Client: The target is a Staphylococcus protein containing an RNA polymerase sigma-70 region 4 domain, and the binder is a nanobody.

Target sequence: MTDVDYPILERYMRNYHSMVDIYKNKPSDMDELQYMNLESIVKGITEVYNDSEVKIQQIIKLTWWDDKKYTDEVIADVIGVSELTLRHAREVILKRVAKAVDYV

Starting nanobody: QVQLVESGGGMVQPGGSLRLSCAASGFTFRYYSMSWVRRAPGKGPEWVSYIHNLFGSTIYADSVKGRFTISRDNAKNTLYLQMNSLKPEDTALYYCARHPGIRIRDFDYWGQGTQVTVSS

Structure prediction before any mutation:
């Protein structure tokens, strides 16, 4: 995983709920290939979230799923870890997502 | 039949600007992530920029950040690359390329390219 891969995976994380809506309400003009890609992304992120410990689930929510954008300092304080530990945890989360959605 | 047709290339002096277009047909354009890739003389392909299919997010190679802007018009099935502050090292054949899936390194179709030449 390189510096161009992480932004792609972060964008999928951030748009997870929008993708769930599309998955549940399949557009009539979406071809089979792109719908299967969407399904893989939705199911993979769902699996990573559901299989994660509560602290990791909180990191996911505060980082990518909250409407409000928090600084790393605020999130680290809420979670009770250092900013370095927070950034490492987010990298690990994205590596798990990459495997779960067949990015790698 | 998937087709991608690049246009808008030409000769320009250093510091100049060009806008490239890529006309897409034969597929539902808005569901596909797209990239610009360039090939300089005597070099292999270099990825330039990426735009996400549904959410419009963009990524750039470090060499073009701040100077190039990728965009798309899904109603017109057209991909764009606005190139500002052009340098001689930007001289290349520019291709638009389609991503079949989520992997940034996987392309399934590309056009014949449009030539950009940056020279005094």
């Amino acid at each position: 995983m390189t510096d161009v891969d992480y932004p792609i995976l972060e964008r999928y994380m951030r748009n997870y709920h929008s993708m769930v809506d599309i998955y549940k309400n399949k557009p009539s003009d979406m071809d089979e290939l792109q719908y299967m890609n969407l399904e893989s992304i939705v199911k993979g992120i769902t699996e990573v979230y559901n299989d994660s410990e509560v602290k990791i689930q909180q990191i996911i929510k505060l980082t990518w799923w909250d409407d409000k954008k928090y600084t790393d300092e605020v999130i680290a304080d809420v979670i009770g870890v250092s900013e370095l530990t927070l950034r490492h945890a987010r990298e690990v989360i994205l590596k798990r997502v990459a495997k779960a959605v067949d990015y790698v | 039949q998937v087709q991608l047709v690049e246009s808008g290339g030409g000769m320009v002096q250093p510091g100049g600007s060009l806008r490239l277009s890529c006309a897409a047909s034969g597929f539902t354009f808005r569901y596909y992530s797209m990239s610009w890739v360039r090939r300089a003389p005597g070099k292999g392909p270099e990825w330039v920029s990426y735009i996400h299919n549904l959410f419009g997010s963009t990524i750039y190679a470090d060499s073009v950040k701040g100077r190039f802007t990728i965009s798309r018009d899904n109603a017109k099935n057209t991909l764009y690359l606005q190139m500002n502050s052009l340098k001689p090292e930007d001289t290349a054949l520019y291709y638009c390329a389609r991503h079949p899936g989520i992997r940034i390194r996987d392309f399934d179709y590309w056009g014949q390219g449009t030539q950009v030449t940056v020279s005094s």

How do they sit together?

Consultant: All structures and binding effects here are computed, with none measured. Numbering runs sequentially along each chain, without an antibody scheme.

In the binder's CDR1 loop, R30, Y31 and Y32 meet the target's acidic loop around D29 and D31. In CDR2, Y50, H52, F55, S57 and I59 lie along the target helix bearing I8, R11, Y12, N15 and M19. CDR3 hydrogen-bonds to target Q34 and N37 and reaches hydrophobic residues including V4, I41 and V101. Each variant is compared with the working design, meaning the best so far.

Client: Binder F55 rests against target N15 and M19. Is F55L tolerated without loss of affinity?

Consultant: No, predicted affinity falls sharply, and no reliable binding pose emerges. Leucine is still hydrophobic, but probably cannot cover the helix as the broad aromatic ring does.

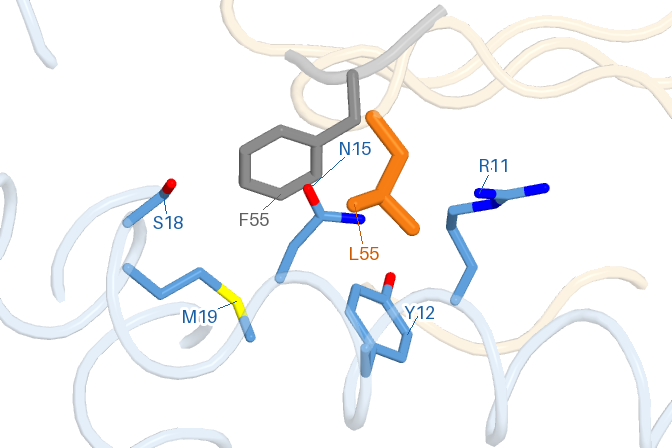
F55L overlaid on the earlier pose, with the old side chain gray, the new one orange, and target R11, Y12, N15, S18 and M19 blue. These views use one predicted model apiece and draw its polar contacts as dashes; the discussion ignores those that don't recur across predictions.

Client: The backbone of binder P100 hydrogen-bonds to target Q34 and N37. Summarise the binding consequence of P100S.

Consultant: Greatly reduced binding is predicted, and the nanobody's placement becomes uncertain. Proline restricts the backbone, so it may hold CDR3 in the shape those bonds need.

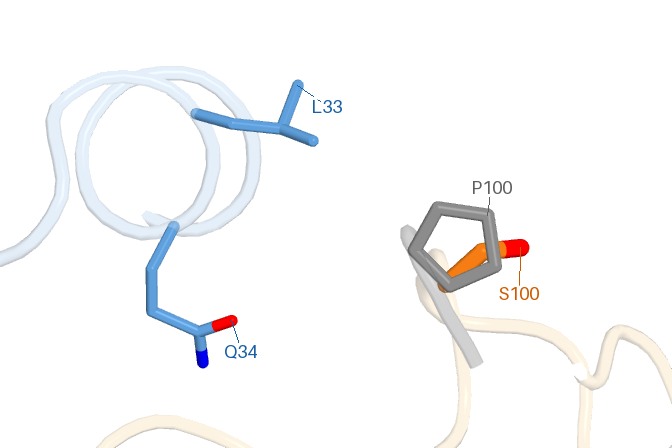
P100S beside target L33 and Q34.

Client: Binder H52 touches target Y12 and hydrogen-bonds to it. Does H52E strengthen the binder's hold?

Consultant: Yes, predicted binding strengthens, and H52E enters the working design. E52 has no consistent target contact, so the contacts don't explain the gain. Its negative charge might suit the nearby target R11.

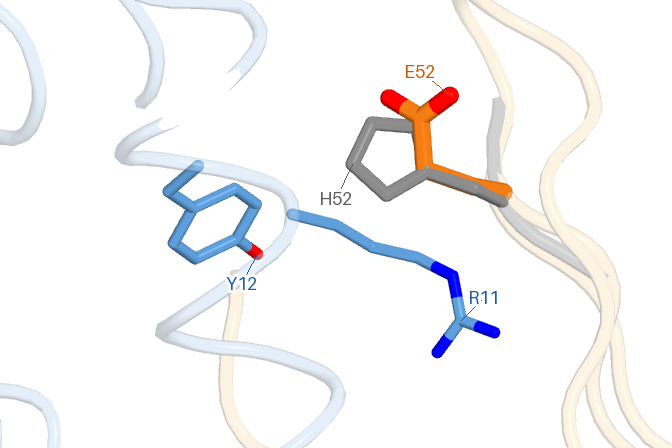
H52E beside target R11 and Y12.

Client: Binder Y31 lies against target P27, D29, M30 and Q34, with a hydrogen bond to D29. Explain what Y31L does to binding.

Consultant: It severely impairs modelled binding, leaving no convincing pose. Leucine has neither a flat ring nor a side-chain hydrogen-bond donor, and this target loop may need both.

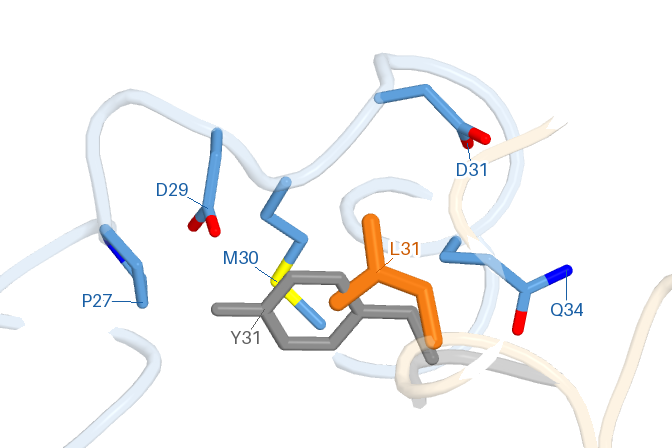
Y31L overlaid on the earlier pose, with target P27, D29, M30, D31 and Q34.

Client: Binder Y32 hydrogen-bonds to target D31 and contacts both it and Q34. Is Y32R tolerated?

Consultant: No, a large loss of affinity is predicted, with no dependable pose. Arginine could in principle pair with aspartate, but opposite charge apparently cannot replace the fit of the tyrosine.

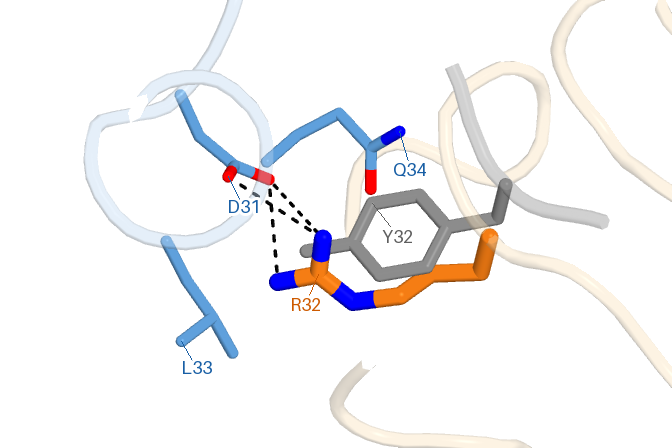
Y32R beside target D31, L33 and Q34.

Client: What is the consequence of Y32M, replacing that same tyrosine against target D31 and Q34?

Consultant: Reduced predicted binding. M32 still touches target Q34, and binder I102 gains contact with target N37, but the interactions with D31 disappear. Methionine seems to supply some of the packing without the polar bond.

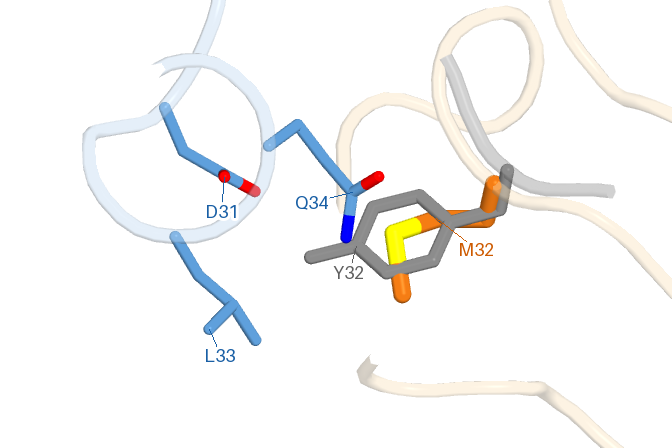
Y32M beside target D31, L33 and Q34.

Client: In CDR3, I104 sits against target V4 and I8. Does I104L strengthen binding?

Consultant: No, computed binding stays roughly where it was, so the working design keeps isoleucine. Leucine reaches the same two residues, while binder Y31 loses contact with target P27. This hydrophobic patch appears to accept either branching pattern.

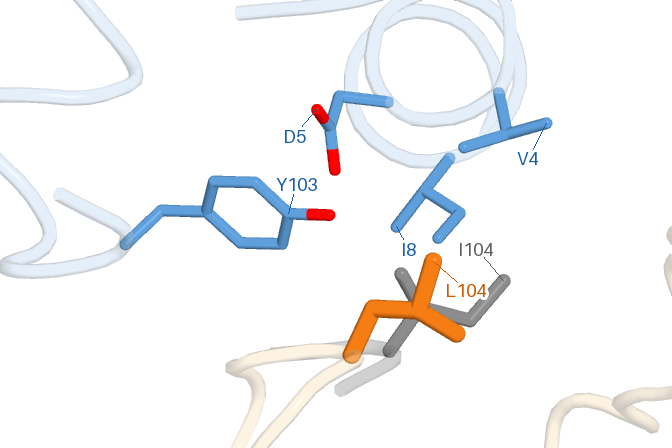
I104L among target V4, D5, I8 and Y103.

Client: Explain what I104V does at that same contact with target V4 and I8.

Consultant: It impairs predicted binding. Valine still touches both, so the partners alone don't account for it. With one carbon fewer, it may fill the space less well.

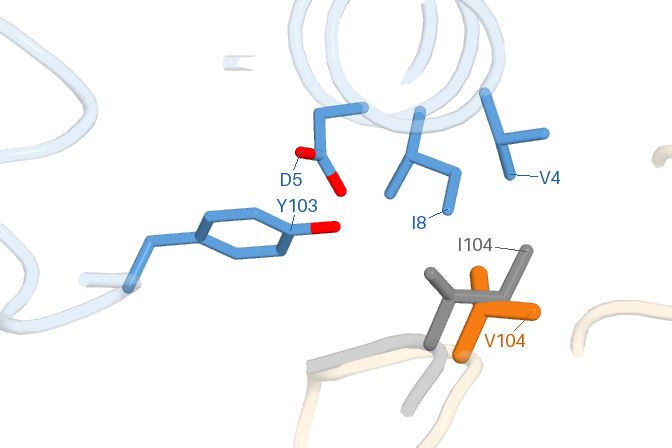
I104V among target V4, D5, I8 and Y103.

Client: Back at binder Y32, which meets target D31 and Q34, is Y32E tolerated without loss of affinity?

Consultant: No, expected affinity drops steeply, and the complex has no trustworthy arrangement. The substitution removes the ring and puts a negative charge near target D31, which probably adds repulsion to the lost packing.

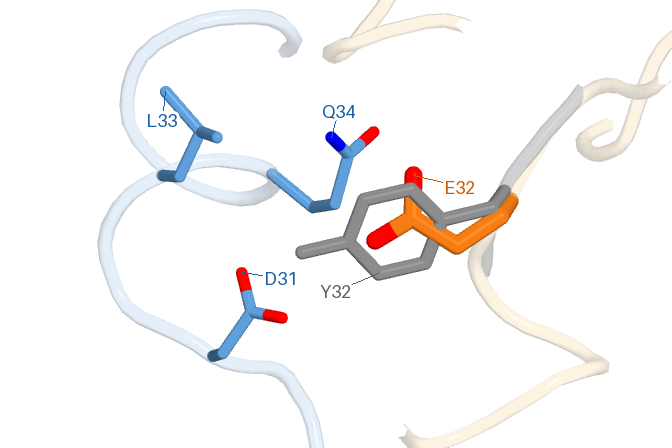
Y32E overlaid on the earlier pose, with target D31, L33 and Q34.

Client: Binder R30 forms a salt bridge with target D29. Summarise the effect of R30N.

Consultant: Much weaker predicted binding, without a well-defined pose. Asparagine is short and neutral and cannot form that bridge, which suggests that the charge pair helps anchor CDR1.

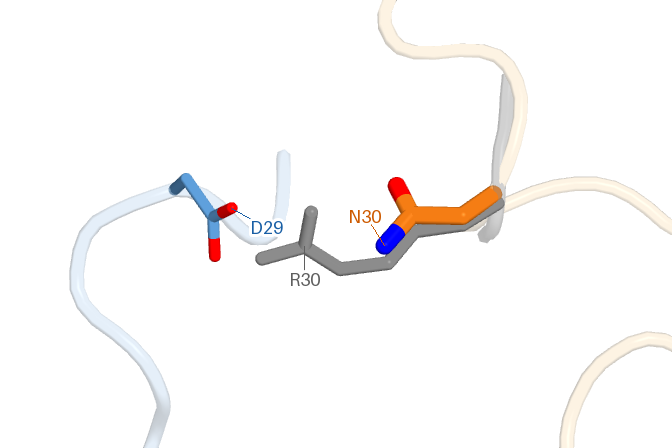
R30N overlaid on the earlier pose, with target D29.

Client: In CDR2, S57 touches target R11. Does S57D tighten the hold?

Consultant: No, modelled binding is about the same, and serine stays. D57 keeps the R11 contact and hydrogen-bonds to target N15, while binder I102 reaches target N37. The cost of stripping water from a carboxylate may offset these additions.

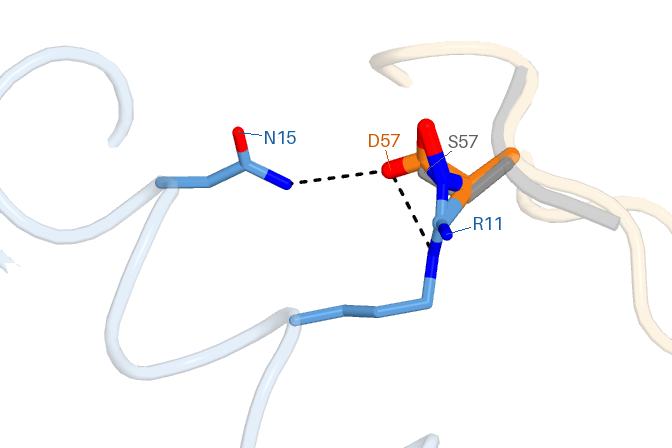
S57D beside target R11 and N15.

Client: What does I104Y do, putting a ring where the binder's isoleucine meets target V4 and I8?

Consultant: It leaves predicted binding essentially unchanged and is not carried forward. Tyrosine keeps both contacts, adds target D5 and hydrogen-bonds to target T2. Binder I102 also touches target N37. Taken with leucine and valine, this suggests that the position needs about isoleucine's bulk and gains little from more.

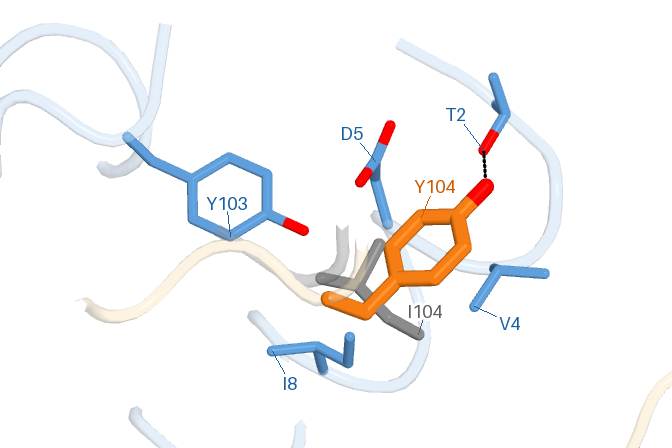
I104Y among target T2, V4, D5, I8 and Y103.

Client: In CDR2, I59 leans on target I8. Is I59D tolerated?

Consultant: No, affinity is predicted to fall. D59 forms a salt bridge with target R11 but gives up I8. The hydrophobic contact seems to be worth more here than the charge pair.

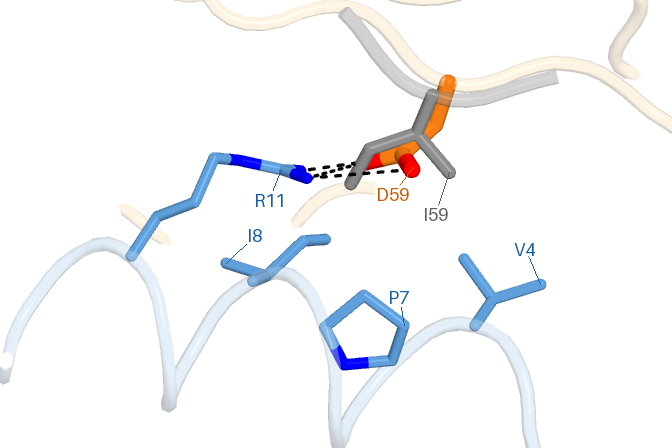
I59D near target V4, P7, I8 and R11.

Client: In CDR3, I102 nestles among target Y12, I41, V101 and Y103. Summarise the consequence of I102L.

Consultant: Practically unaltered computed binding, so isoleucine remains. Leucine keeps target I41 and V101, loses Y12 and Y103, and picks up N37. Filling this site with a hydrophobic side chain may matter more than the exact partners.

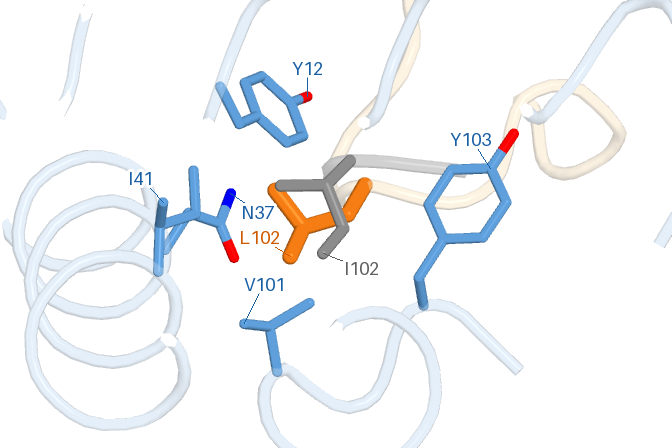
I102L among target Y12, N37, I41, V101 and Y103.

Client: Does P100M strengthen binding, given the binder proline's backbone bonds to target Q34 and N37?

Consultant: No, predicted binding gets weaker. Both bonds survive, and binder I102 gains contact with target N37, so the loss isn't evident from the contacts. That serine and methionine both fall short fits a role for proline in shaping the loop.

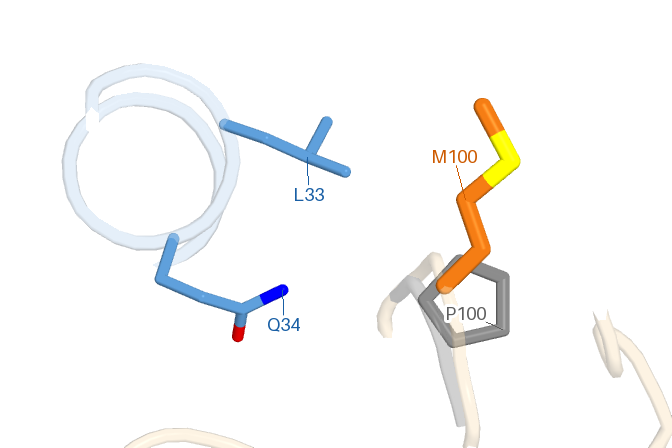
P100M beside target L33 and Q34.

Client: Binder Y31 covers target P27, D29, M30 and Q34 and hydrogen-bonds to D29. Explain what Y31W does.

Consultant: It enhances predicted binding and joins H52E in the working design. Tryptophan preserves those contacts, including the hydrogen bond. Elsewhere, binder T28 now touches target D29 and binder L54 touches target M19, while binder I104 loses target V4. Unlike leucine, tryptophan offers a ring and a donor, and its larger face probably covers the loop better than tyrosine's.

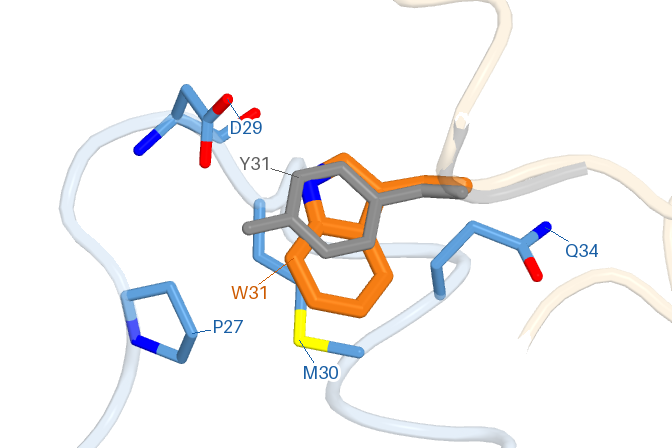
Y31W against target P27, D29, M30 and Q34.

Client: H99, in CDR3, makes no consistent contact with the target. Is H99N tolerated without loss of affinity?

Consultant: Yes, and predicted affinity even improves, so the working design takes H99N. N99 has no regular target partner either, but CDR2 contacts change. Binder E52 now touches target I8 and hydrogen-bonds to target Y12, which binder F55 also reaches. Binder L54, F55 and I59 lose contact with target M19, S18 and V4, respectively. The benefit is probably indirect, perhaps because a smaller residue lets the loops settle differently.

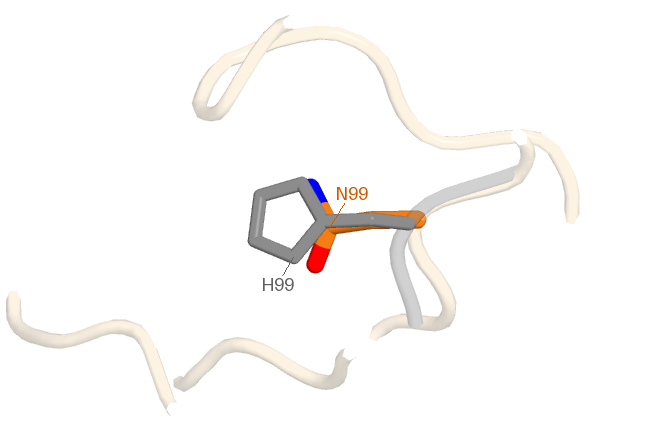
H99N, with no target residue close enough to be drawn.

Client: In CDR2, L54 only grazes target Y12, M19, I22 and L38. What is the binding consequence of L54R?

Consultant: Reduced binding is expected, so leucine stays. R54 rests on target Y12, and binder R103 gains contact with target V104. The surface around position 54 is largely hydrophobic and probably a poor home for a charge, however light the leucine's contact.

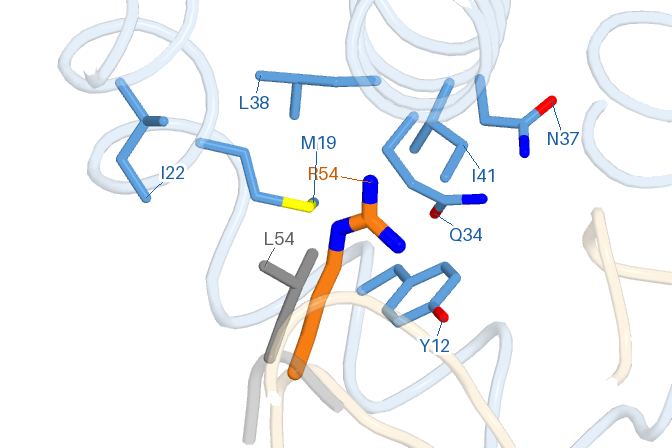
L54R near target Y12, M19, I22, Q34, N37, L38 and I41.

Client: In the working design, R105 of CDR3 just brushes target D3. Does R105Y strengthen the hold?

Consultant: No, predicted binding stays about level, and arginine is retained. Tyrosine makes the same glancing contact, so this position seems to contribute little in the current pose.

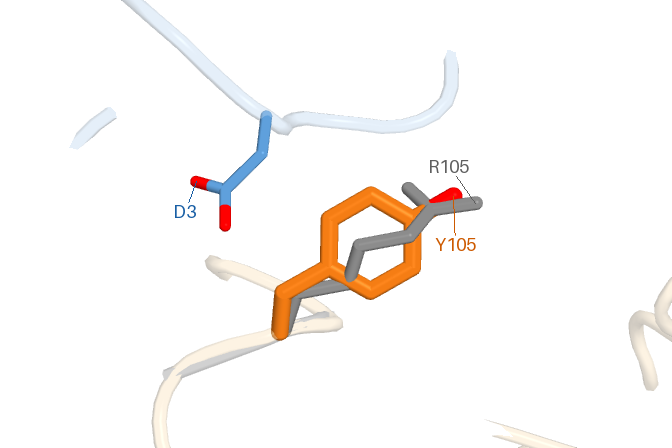
R105Y beside target D3.

Client: Which design ranks highest overall?

Consultant: The one carrying Y31W, H52E and H99N. It is predicted to bind far better than the starting nanobody, and its interface is modelled with confidence.

Its sequence: QVQLVESGGGMVQPGGSLRLSCAASGFTFRWYSMSWVRRAPGKGPEWVSYIENLFGSTIYADSVKGRFTISRDNAKNTLYLQMNSLKPEDTALYYCARNPGIRIRDFDYWGQGTQVTVSS

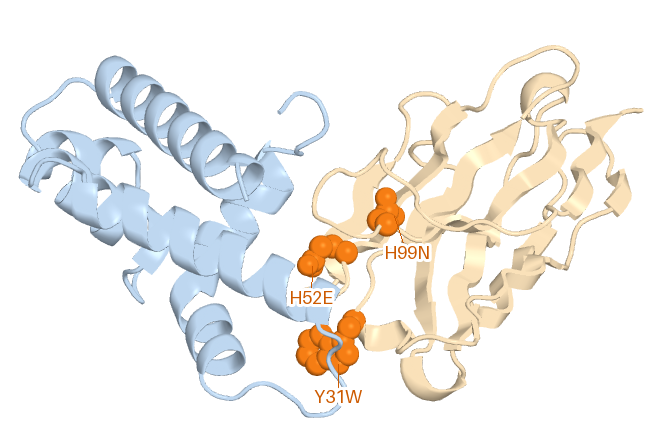
The whole final complex, with the target pale blue, the binder pale orange, and the side chains from Y31W, H52E and H99N as orange spheres.

Client: What does this target want from a binder?

Consultant: At the target's acidic loop, the predictions favor a positive charge followed by two aromatic hydrogen-bond donors. Binder R30 pairs with target D29, binder W31 spreads over the loop, and binder Y32 bonds to target D31.

Along the target helix from I8 to M19, they favor an aromatic ring at binder position 55, hydrophobic side chains at 54 and 59, and glutamate over histidine at 52. In CDR3, they favor asparagine over histidine at 99, proline at 100 to present the backbone to target Q34 and N37, and sizeable hydrophobic residues at 102 and 104. There is some latitude at binder positions 57, 102, 104 and 105.

The predictions argue against removing the binder's rings at 31, 32 or 55, replacing its R30 or P100, shrinking 104 to valine, or putting charge at 54 or 59. A new hydrogen bond or salt bridge does not by itself raise predicted affinity, especially when hydrophobic packing is given up to make it.